# A nanobody against a bacterial TfoX C-terminal domain

A methionine sat in the middle of the site, on a helix flanked by loops, with a positively charged arginine right beside it. The target was a bacterial TfoX C-terminal domain-containing protein, and the binder was a nanobody. Every structure was computed, and each edit's effect was inferred from prediction rather than measured.

Target sequence: MSASTIQPFPEREREALLGIDNVGPAMVGFVEMLGIHGMSDLARADAAILRMRINAHLGEPRLNTMGEDALKAMIATARTYLNDQG

Starting nanobody: QVQLQESGGGLVQAGGSLRLSCAASGRTISSDIIGWFRKAPGKEREFVAAIASSSRIPYYADSVKGRFAFSRDNAKNTVYLQMNSLKPEDTAVYYCVAESDEYDEDRGWVATLYWGQGTQVTVSS

A model of the two together, with the target as the first chain:
């Protein structure tokens, strides 16, 4: 995926994701590489499948079970974020 | 440890259908995350569809949603991708992939990806 096709999460959404203890800019970036840059799309994702897509995209095993747990937390945060909005 | 063999590719006119198969040997893949990716010339490899062992619900790339259907036959250790309403932009080599956690002596549990050899799908306009 080229840099010209990667879109970031909106700043408020990015800040919510970075508030998760085991989620840093690298994890948010991995999700953005897949073309997921909004809480609505993230909330509909599956953590195991995101893990496969990230590992396949990078061509090496970057994410293990701990990485998958971080993705689960990101998805849960996305769902809470959407529910808290009107 | 696992070998994946894709089949079912070919040349088809736009609007047509193909069914891809991915047969696994060496071990069962019922506990793996199983997926399909595709690679077109001049493009990066693209996610198409996958199913996690626990959910039984397939996930699809937006570009194929509603046109492609993923299925799994655990008794045959095989997964399928039914591709309908094919478009020229679906032209690619389609790869089956299996992902599982495996123990590495130096690194502990790591994801390991096993790729098939690919099958060519060509959709003419």

Both chains were numbered sequentially, without an antibody numbering scheme. Each candidate was built on, and compared with, the best design so far, the baseline.

## CDR3 and the central helix

We began with D101E/L113V. The binder's Asp101 had formed a salt bridge with the target's Arg51 and a hydrogen bond to Thr65, while Leu113 lay against the target's Asn55 and Ala56. Once these edits were introduced, the predicted interaction weakened sharply. Glutamate and valine kept those partners, so the contacts did not explain the loss.

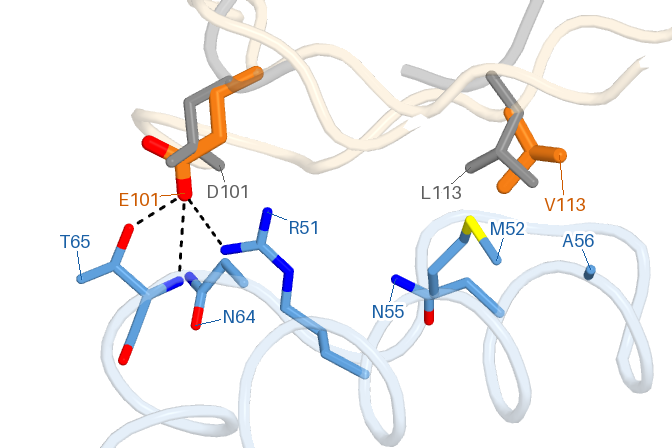
D101E/L113V near the target's Arg51, Asn55, Ala56 and Thr65, with old side chains gray, new ones orange and target residues blue. Here and below, any dashes link polar atoms that lie close in one sampled model; the text follows the consensus of the predictions, so the two can differ.

In G35L/W109I/L113E, Gly35 had only grazed the target's Met52, Trp109 had grazed Asn64, and Leu113 had covered Asn55 and Ala56. The prediction marked this set as strongly affinity-reducing. No reliable pose emerged. Crowding at 35 or a charge in place of a nonpolar contact at 113 could have been responsible.

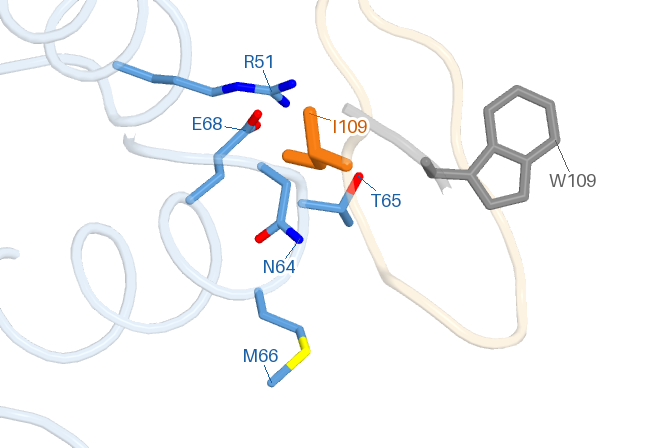
W109I, laid onto the earlier pose, near the target's Asn64 and Thr65.

A50L/L113I changed Ala50, which rested on the target's Ile49, and again the leucine over Asn55 and Ala56. Carrying both, the binder was expected to attach far less firmly. Its position became uncertain, perhaps because leucine was too large at 50 or isoleucine branched too near the backbone at 113.

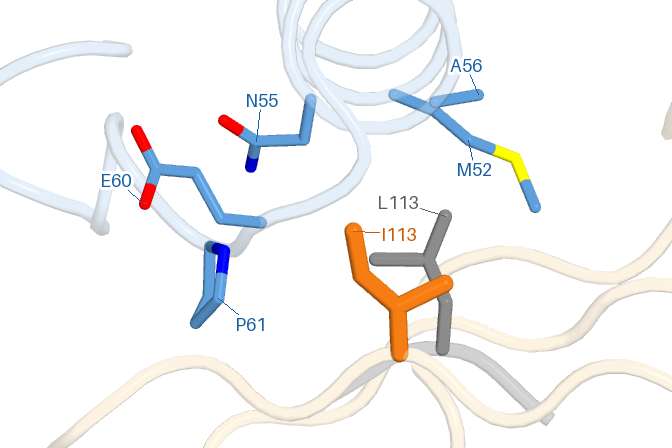
L113I beside the target's Met52, Asn55 and Ala56.

S100G removed a side chain that had no steady contact with the target. It left the nanobody an equally good binder in the model. Glycine merely brushed the target's Arg51, suggesting that the serine had contributed little.

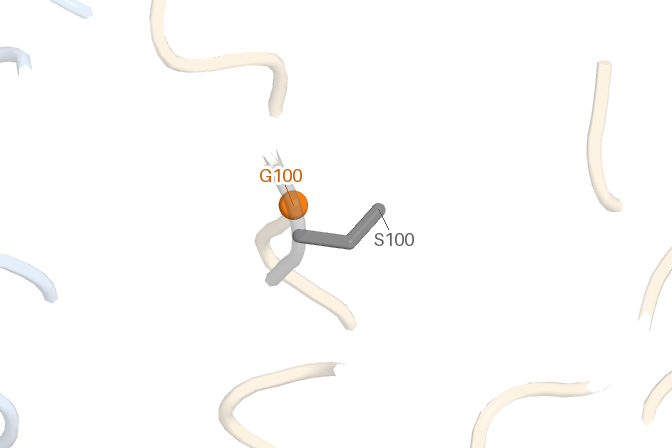
S100G, with no target residue close enough to be drawn.

## Along the helix and its flanking loops

A52S/T112A came next. The binder's Ala52, in CDR2, had lightly touched the target's Asp46, Ala48 and Ile49, and Thr112 had no steady partner. Against the baseline, predicted binding was judged better. Serine made the same faint contacts and alanine had no steady ones, leaving the gain unexplained. This became the new baseline.

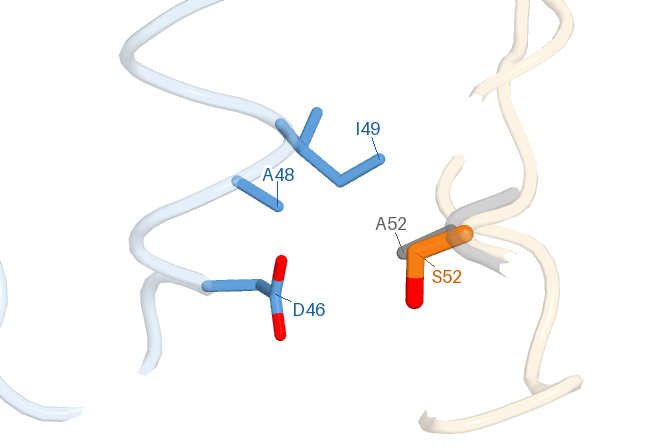
A52S beside the target's Asp46, Ala48 and Ile49.

D101R reversed the charge of the aspartate paired with the target's Arg51. Once it was introduced, the modelled interaction weakened greatly. Arg101 hydrogen-bonded to the target's Thr65, but it put a positive charge beside Arg51, probably replacing attraction with repulsion. The binder also lost Val97's contact with Met52 and Trp109's backbone hydrogen bond to Asn64.

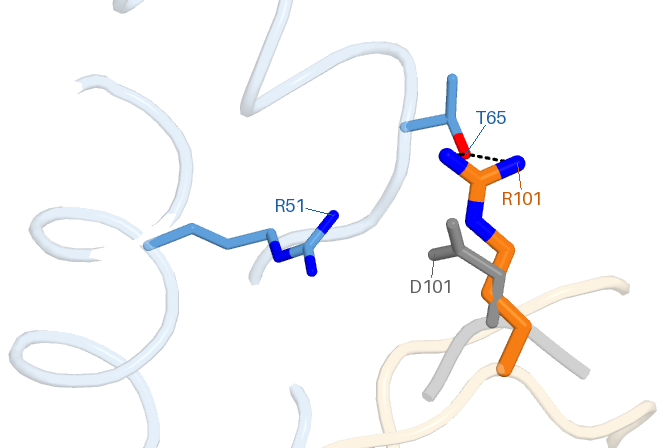
D101R beside the target's Arg51 and Thr65.

In I33F/I34L/Y59H, Ile33 had pressed against the target's Ala48 and Met52, Ile34 had skimmed Met52, and Tyr59 had covered Asp46 and Ile49. The computed verdict was strongly affinity-reducing. All these contacts survived and others appeared in CDR3, so the contacts offered no explanation.

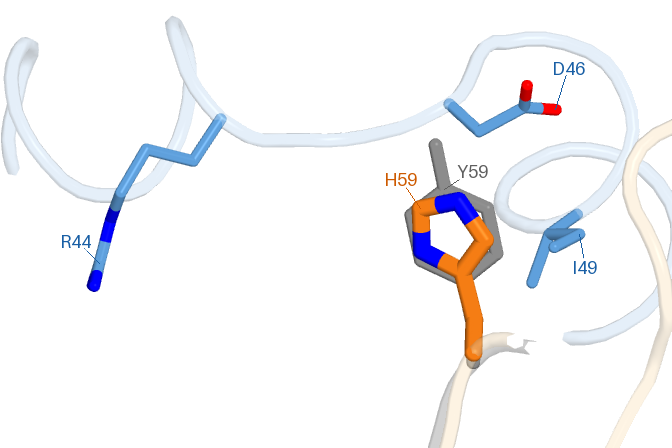
Y59H near the target's Arg44, Asp46 and Ile49.

G35L/S100G/L113V combined edits we had already met. Gly35 and Ser100 had brushed the target's Met52 and Arg51, respectively, and Leu113 had lain across Asn55, Ala56 and Pro61. With this combination, the binder was predicted to attach much less firmly. It found no dependable pose. Since S100G alone had been harmless, suspicion fell on the other edits.

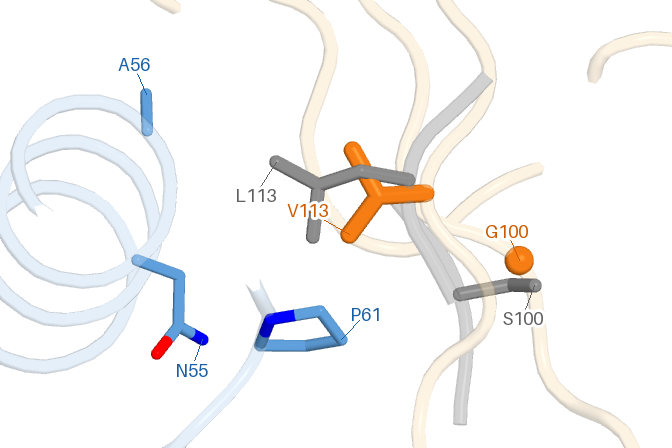
L113V/S100G, laid onto the earlier pose, with the target's Asn55, Ala56 and Pro61.

G35Q/E99L/S100R changed the same glycine and serine along with Glu99, which had salt-bridged the target's Arg51, leaned on Met52 and hydrogen-bonded to Asn55. It left a far weaker predicted binder. The model could not place it confidently. Removing an acid and adding a positive charge near Arg51 was a plausible cause, as was bulk at 35.

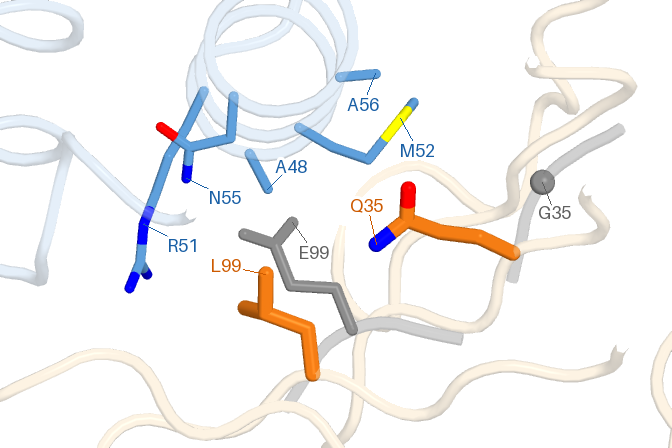
E99L/G35Q near the target's Arg51, Met52 and Asn55.

S52P replaced the binder serine that hovered by the target's Asp46, Ala48 and Ile49. Its computed binding was judged equivalent to the baseline's. Proline settled against Ile49 while the binder's Ala50 lost that contact, possibly an even trade, and Ala111 reached the target's Pro61.

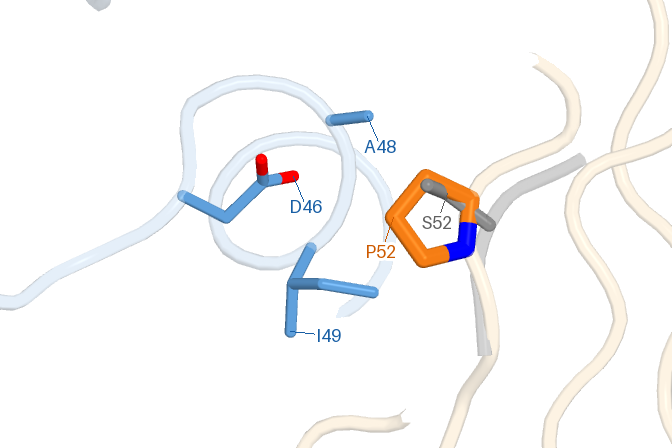
S52P beside the target's Asp46, Ala48 and Ile49.

In S55V/D101E, the binder's Ser55 had just reached the target's Asp46, and Asp101 had paired with Arg51. With these edits in place, the predicted interaction weakened. Valine sat against Asp46, while glutamate kept the salt bridge and hydrogen-bonded to Thr65. A greasy group may have suited the target's acid poorly, though both candidates containing D101E had now fallen short.

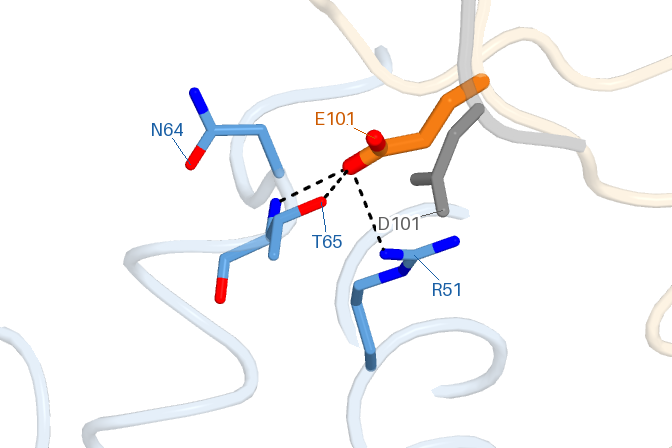
D101E near the target's Arg51, Asn64 and Thr65.

S100T/A111V altered Ser100, at the fringe of the target's Arg51, and Ala111, loosely touching Arg51, Asn55, Pro61 and Leu63. The prediction labelled the pair affinity-neutral. Threonine had no steady partner, and valine nestled against the target's Pro61 and Asn64. That may have offset the loss of the binder's Val97 contact with Met52 and Trp109 bond to Asn64.

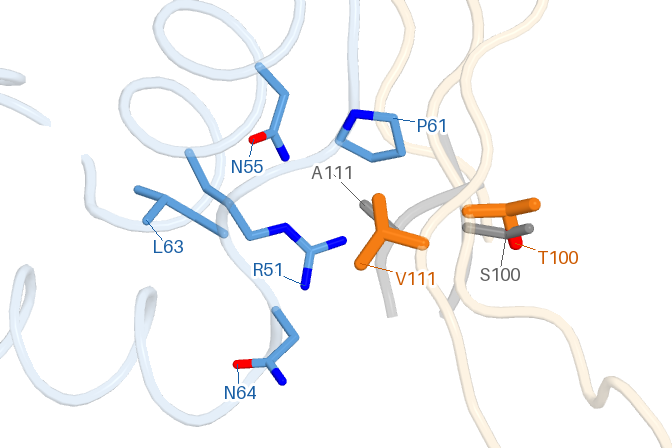
A111V/S100T near the target's Arg51, Pro61 and Asn64.

## CDR1 and CDR2 beside the helix

I33T shortened the side chain lying on the target's Ala48 and Met52. Carrying it, the binder was expected to attach more firmly. Threonine kept only Met52, and the binder's Ala50 left Ile49. However, Phe37 met the target's Arg53, and Asp101 gained contact with Asn64 and a hydrogen bond to the Thr65 backbone. The smaller residue may have let the nanobody seat better, and it joined the baseline.

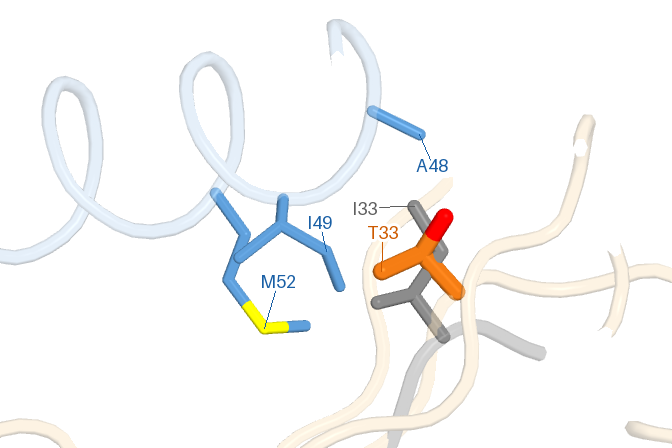
I33T beside the target's Ala48, Ile49 and Met52.

S52Y/Y59K changed the CDR2 serine skirting the target's Asp46, Ala48 and Ile49, and the tyrosine covering Asp46 and Ile49. It left a weaker binder in the prediction. Tyr52 reached the target's Ala48, while Lys59 kept the old partners and hydrogen-bonded to the Arg44 backbone. Flexible lysine may have covered Ile49 less well than a ring, or tyrosine may have been too bulky at 52.

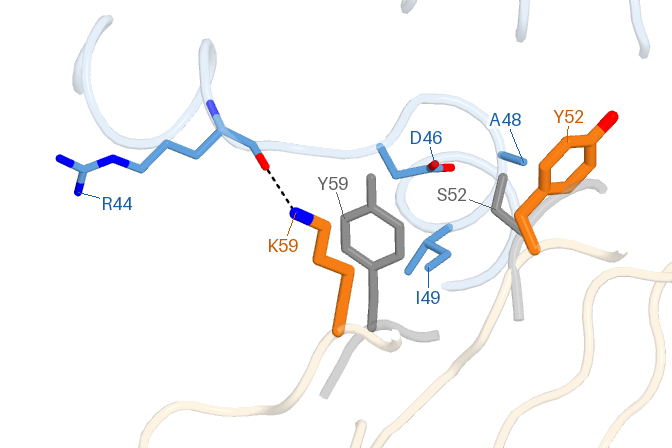
Y59K/S52Y near the target's Arg44, Asp46, Ala48 and Ile49.

## Around the target's Arg51 and Met52

L113M on its own replaced the leucine spanning the target's Asn55, Ala56 and Pro61. Its predicted binding was judged about the same. Methionine held the same partners, and the binder's Ala111 met Asn64. Long, nonpolar and unbranched, methionine apparently filled the space just as well.

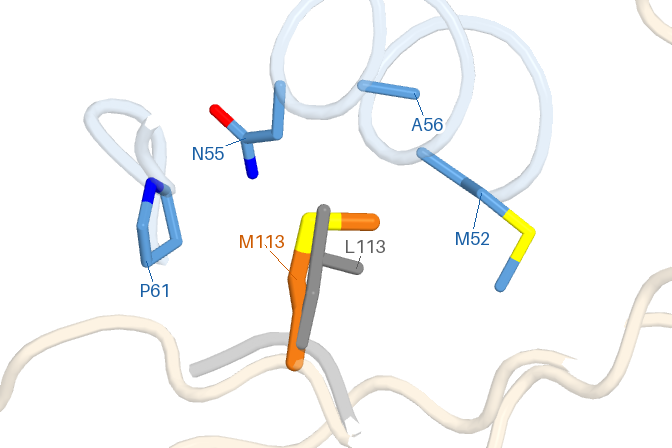
L113M beside the target's Asn55, Ala56 and Pro61.

E99D/S100Y/L113M repeated that swap while changing Glu99, which engaged the target's Arg51, Met52 and Asn55, and Ser100, which grazed Arg51. Once all three were introduced, the modelled interaction strengthened. Aspartate kept the salt bridge and a hydrogen bond to the Met52 backbone but gave up the one to Asn55. Tyrosine stayed peripheral, Met113 additionally reached the target's Met52, and Ala111 pressed against Leu63 and Asn64. CDR3 may have fitted more snugly, although no single edit could be credited. All three entered the baseline.

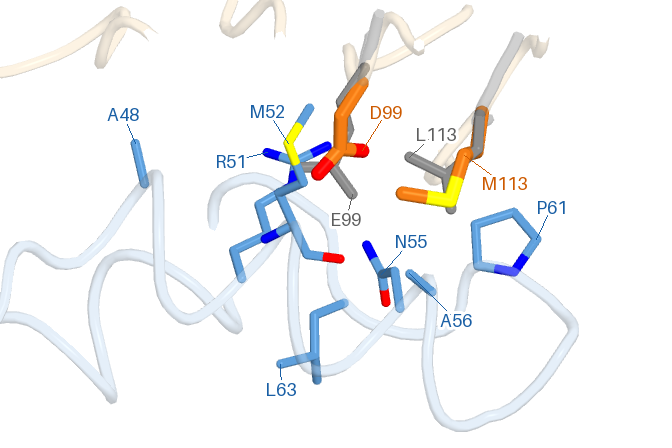
E99D/L113M near the target's Arg51, Met52, Asn55 and Pro61.

G35S/S52N/D99R altered Gly35, near the target's Met52; Ser52, now hydrogen-bonded to Asp46 and touching Ile49; and Asp99, paired with Arg51. The model classed it as strongly affinity-reducing. No trustworthy pose remained. Repulsion from the target's Arg51 was a likely contributor, as at position 101, though the other edits could have shared the blame.

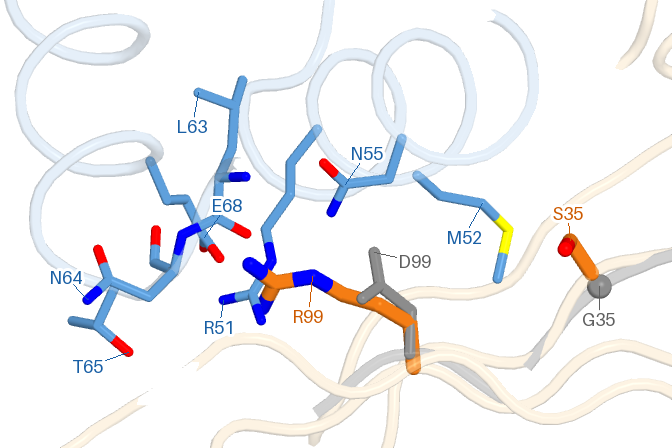
D99R/G35S, laid onto the earlier pose, near the target's Arg51 and Met52.

S53G trimmed a binder serine that had only skimmed the target's Ala48 and Glu68. With it, the binder was predicted to attach about as firmly. Glycine still brushed Ala48, so the hydroxyl seemed dispensable.

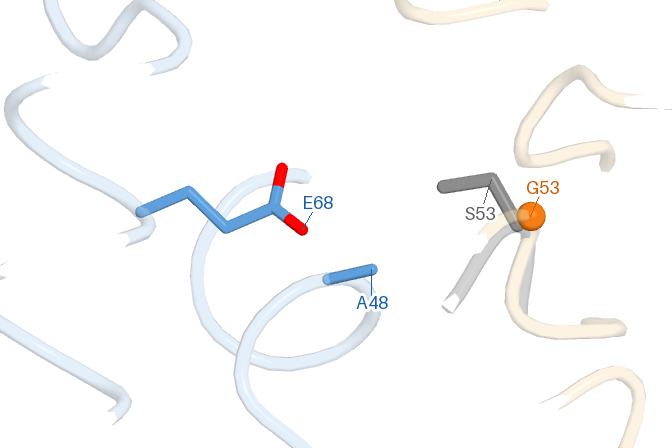
S53G near the target's Ala48 and Glu68.

In S55G/D99E/A111G, Ser55 had hydrogen-bonded to the target's Asp46, Asp99 had held Arg51 and Met52, and Ala111 had lain against Pro61, Leu63 and Asn64. The edits left an equally good predicted binder. The glycines loosened their contacts, and the binder's Ser52 lost Asp46 and Ile49. Glutamate kept the salt bridge and regained the target's Asn55, perhaps compensating. The baseline stood.

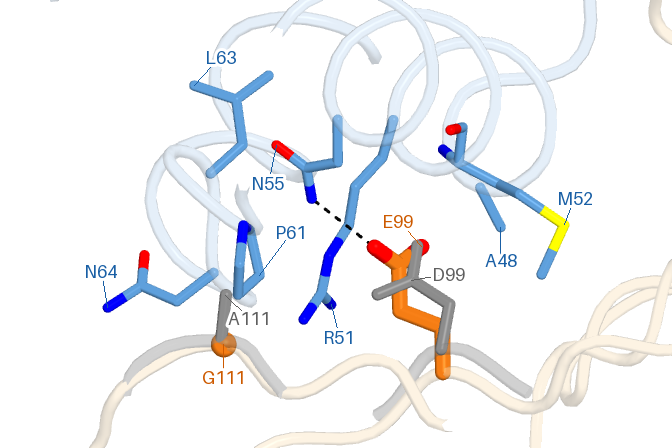
D99E/A111G near the target's Arg51, Asn55, Pro61 and Asn64.

## The whole interface

The best design carried I33T/A52S/E99D/S100Y/T112A/L113M. It was predicted to bind far better than the starting nanobody, with a confidently modelled interface.

Final nanobody: QVQLQESGGGLVQAGGSLRLSCAASGRTISSDTIGWFRKAPGKEREFVAAISSSSRIPYYADSVKGRFAFSRDNAKNTVYLQMNSLKPEDTAVYYCVADYDEYDEDRGWVAAMYWGQGTQVTVSS

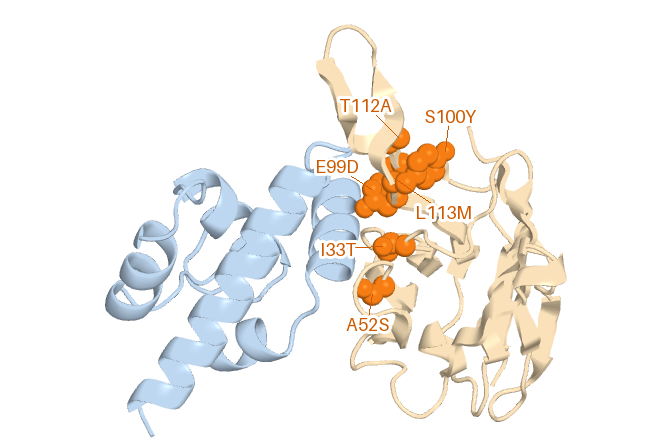
The final complex, with the target pale blue, the binder pale orange and side chains that differ from the start as orange spheres.

So what did this target want? The predictions favored acids facing its Arg51: aspartate or glutamate at binder position 99, and aspartate at 101, which also hydrogen-bonded to the target's Thr65. Around the target's Met52 and Ala56, they favored a largely nonpolar surface, with threonine at 33, leucine or methionine at 113, and the unaltered Phe37, Val97 and Trp115. The target's Ile49 was covered by the binder's Phe47 and Tyr59. Small residues suited binder positions 52 and 55, where serines could hydrogen-bond to the target's Asp46, while 53, 100 and 111 tolerated some variety.

The clearest thing to avoid was arginine at 101. The predictions also disfavored candidates that removed the acid at 99, enlarged Gly35, replaced Tyr59, or put valine, isoleucine or glutamate at 113, although those edits always came with others. Extra contacts alone were no guarantee of better predicted binding.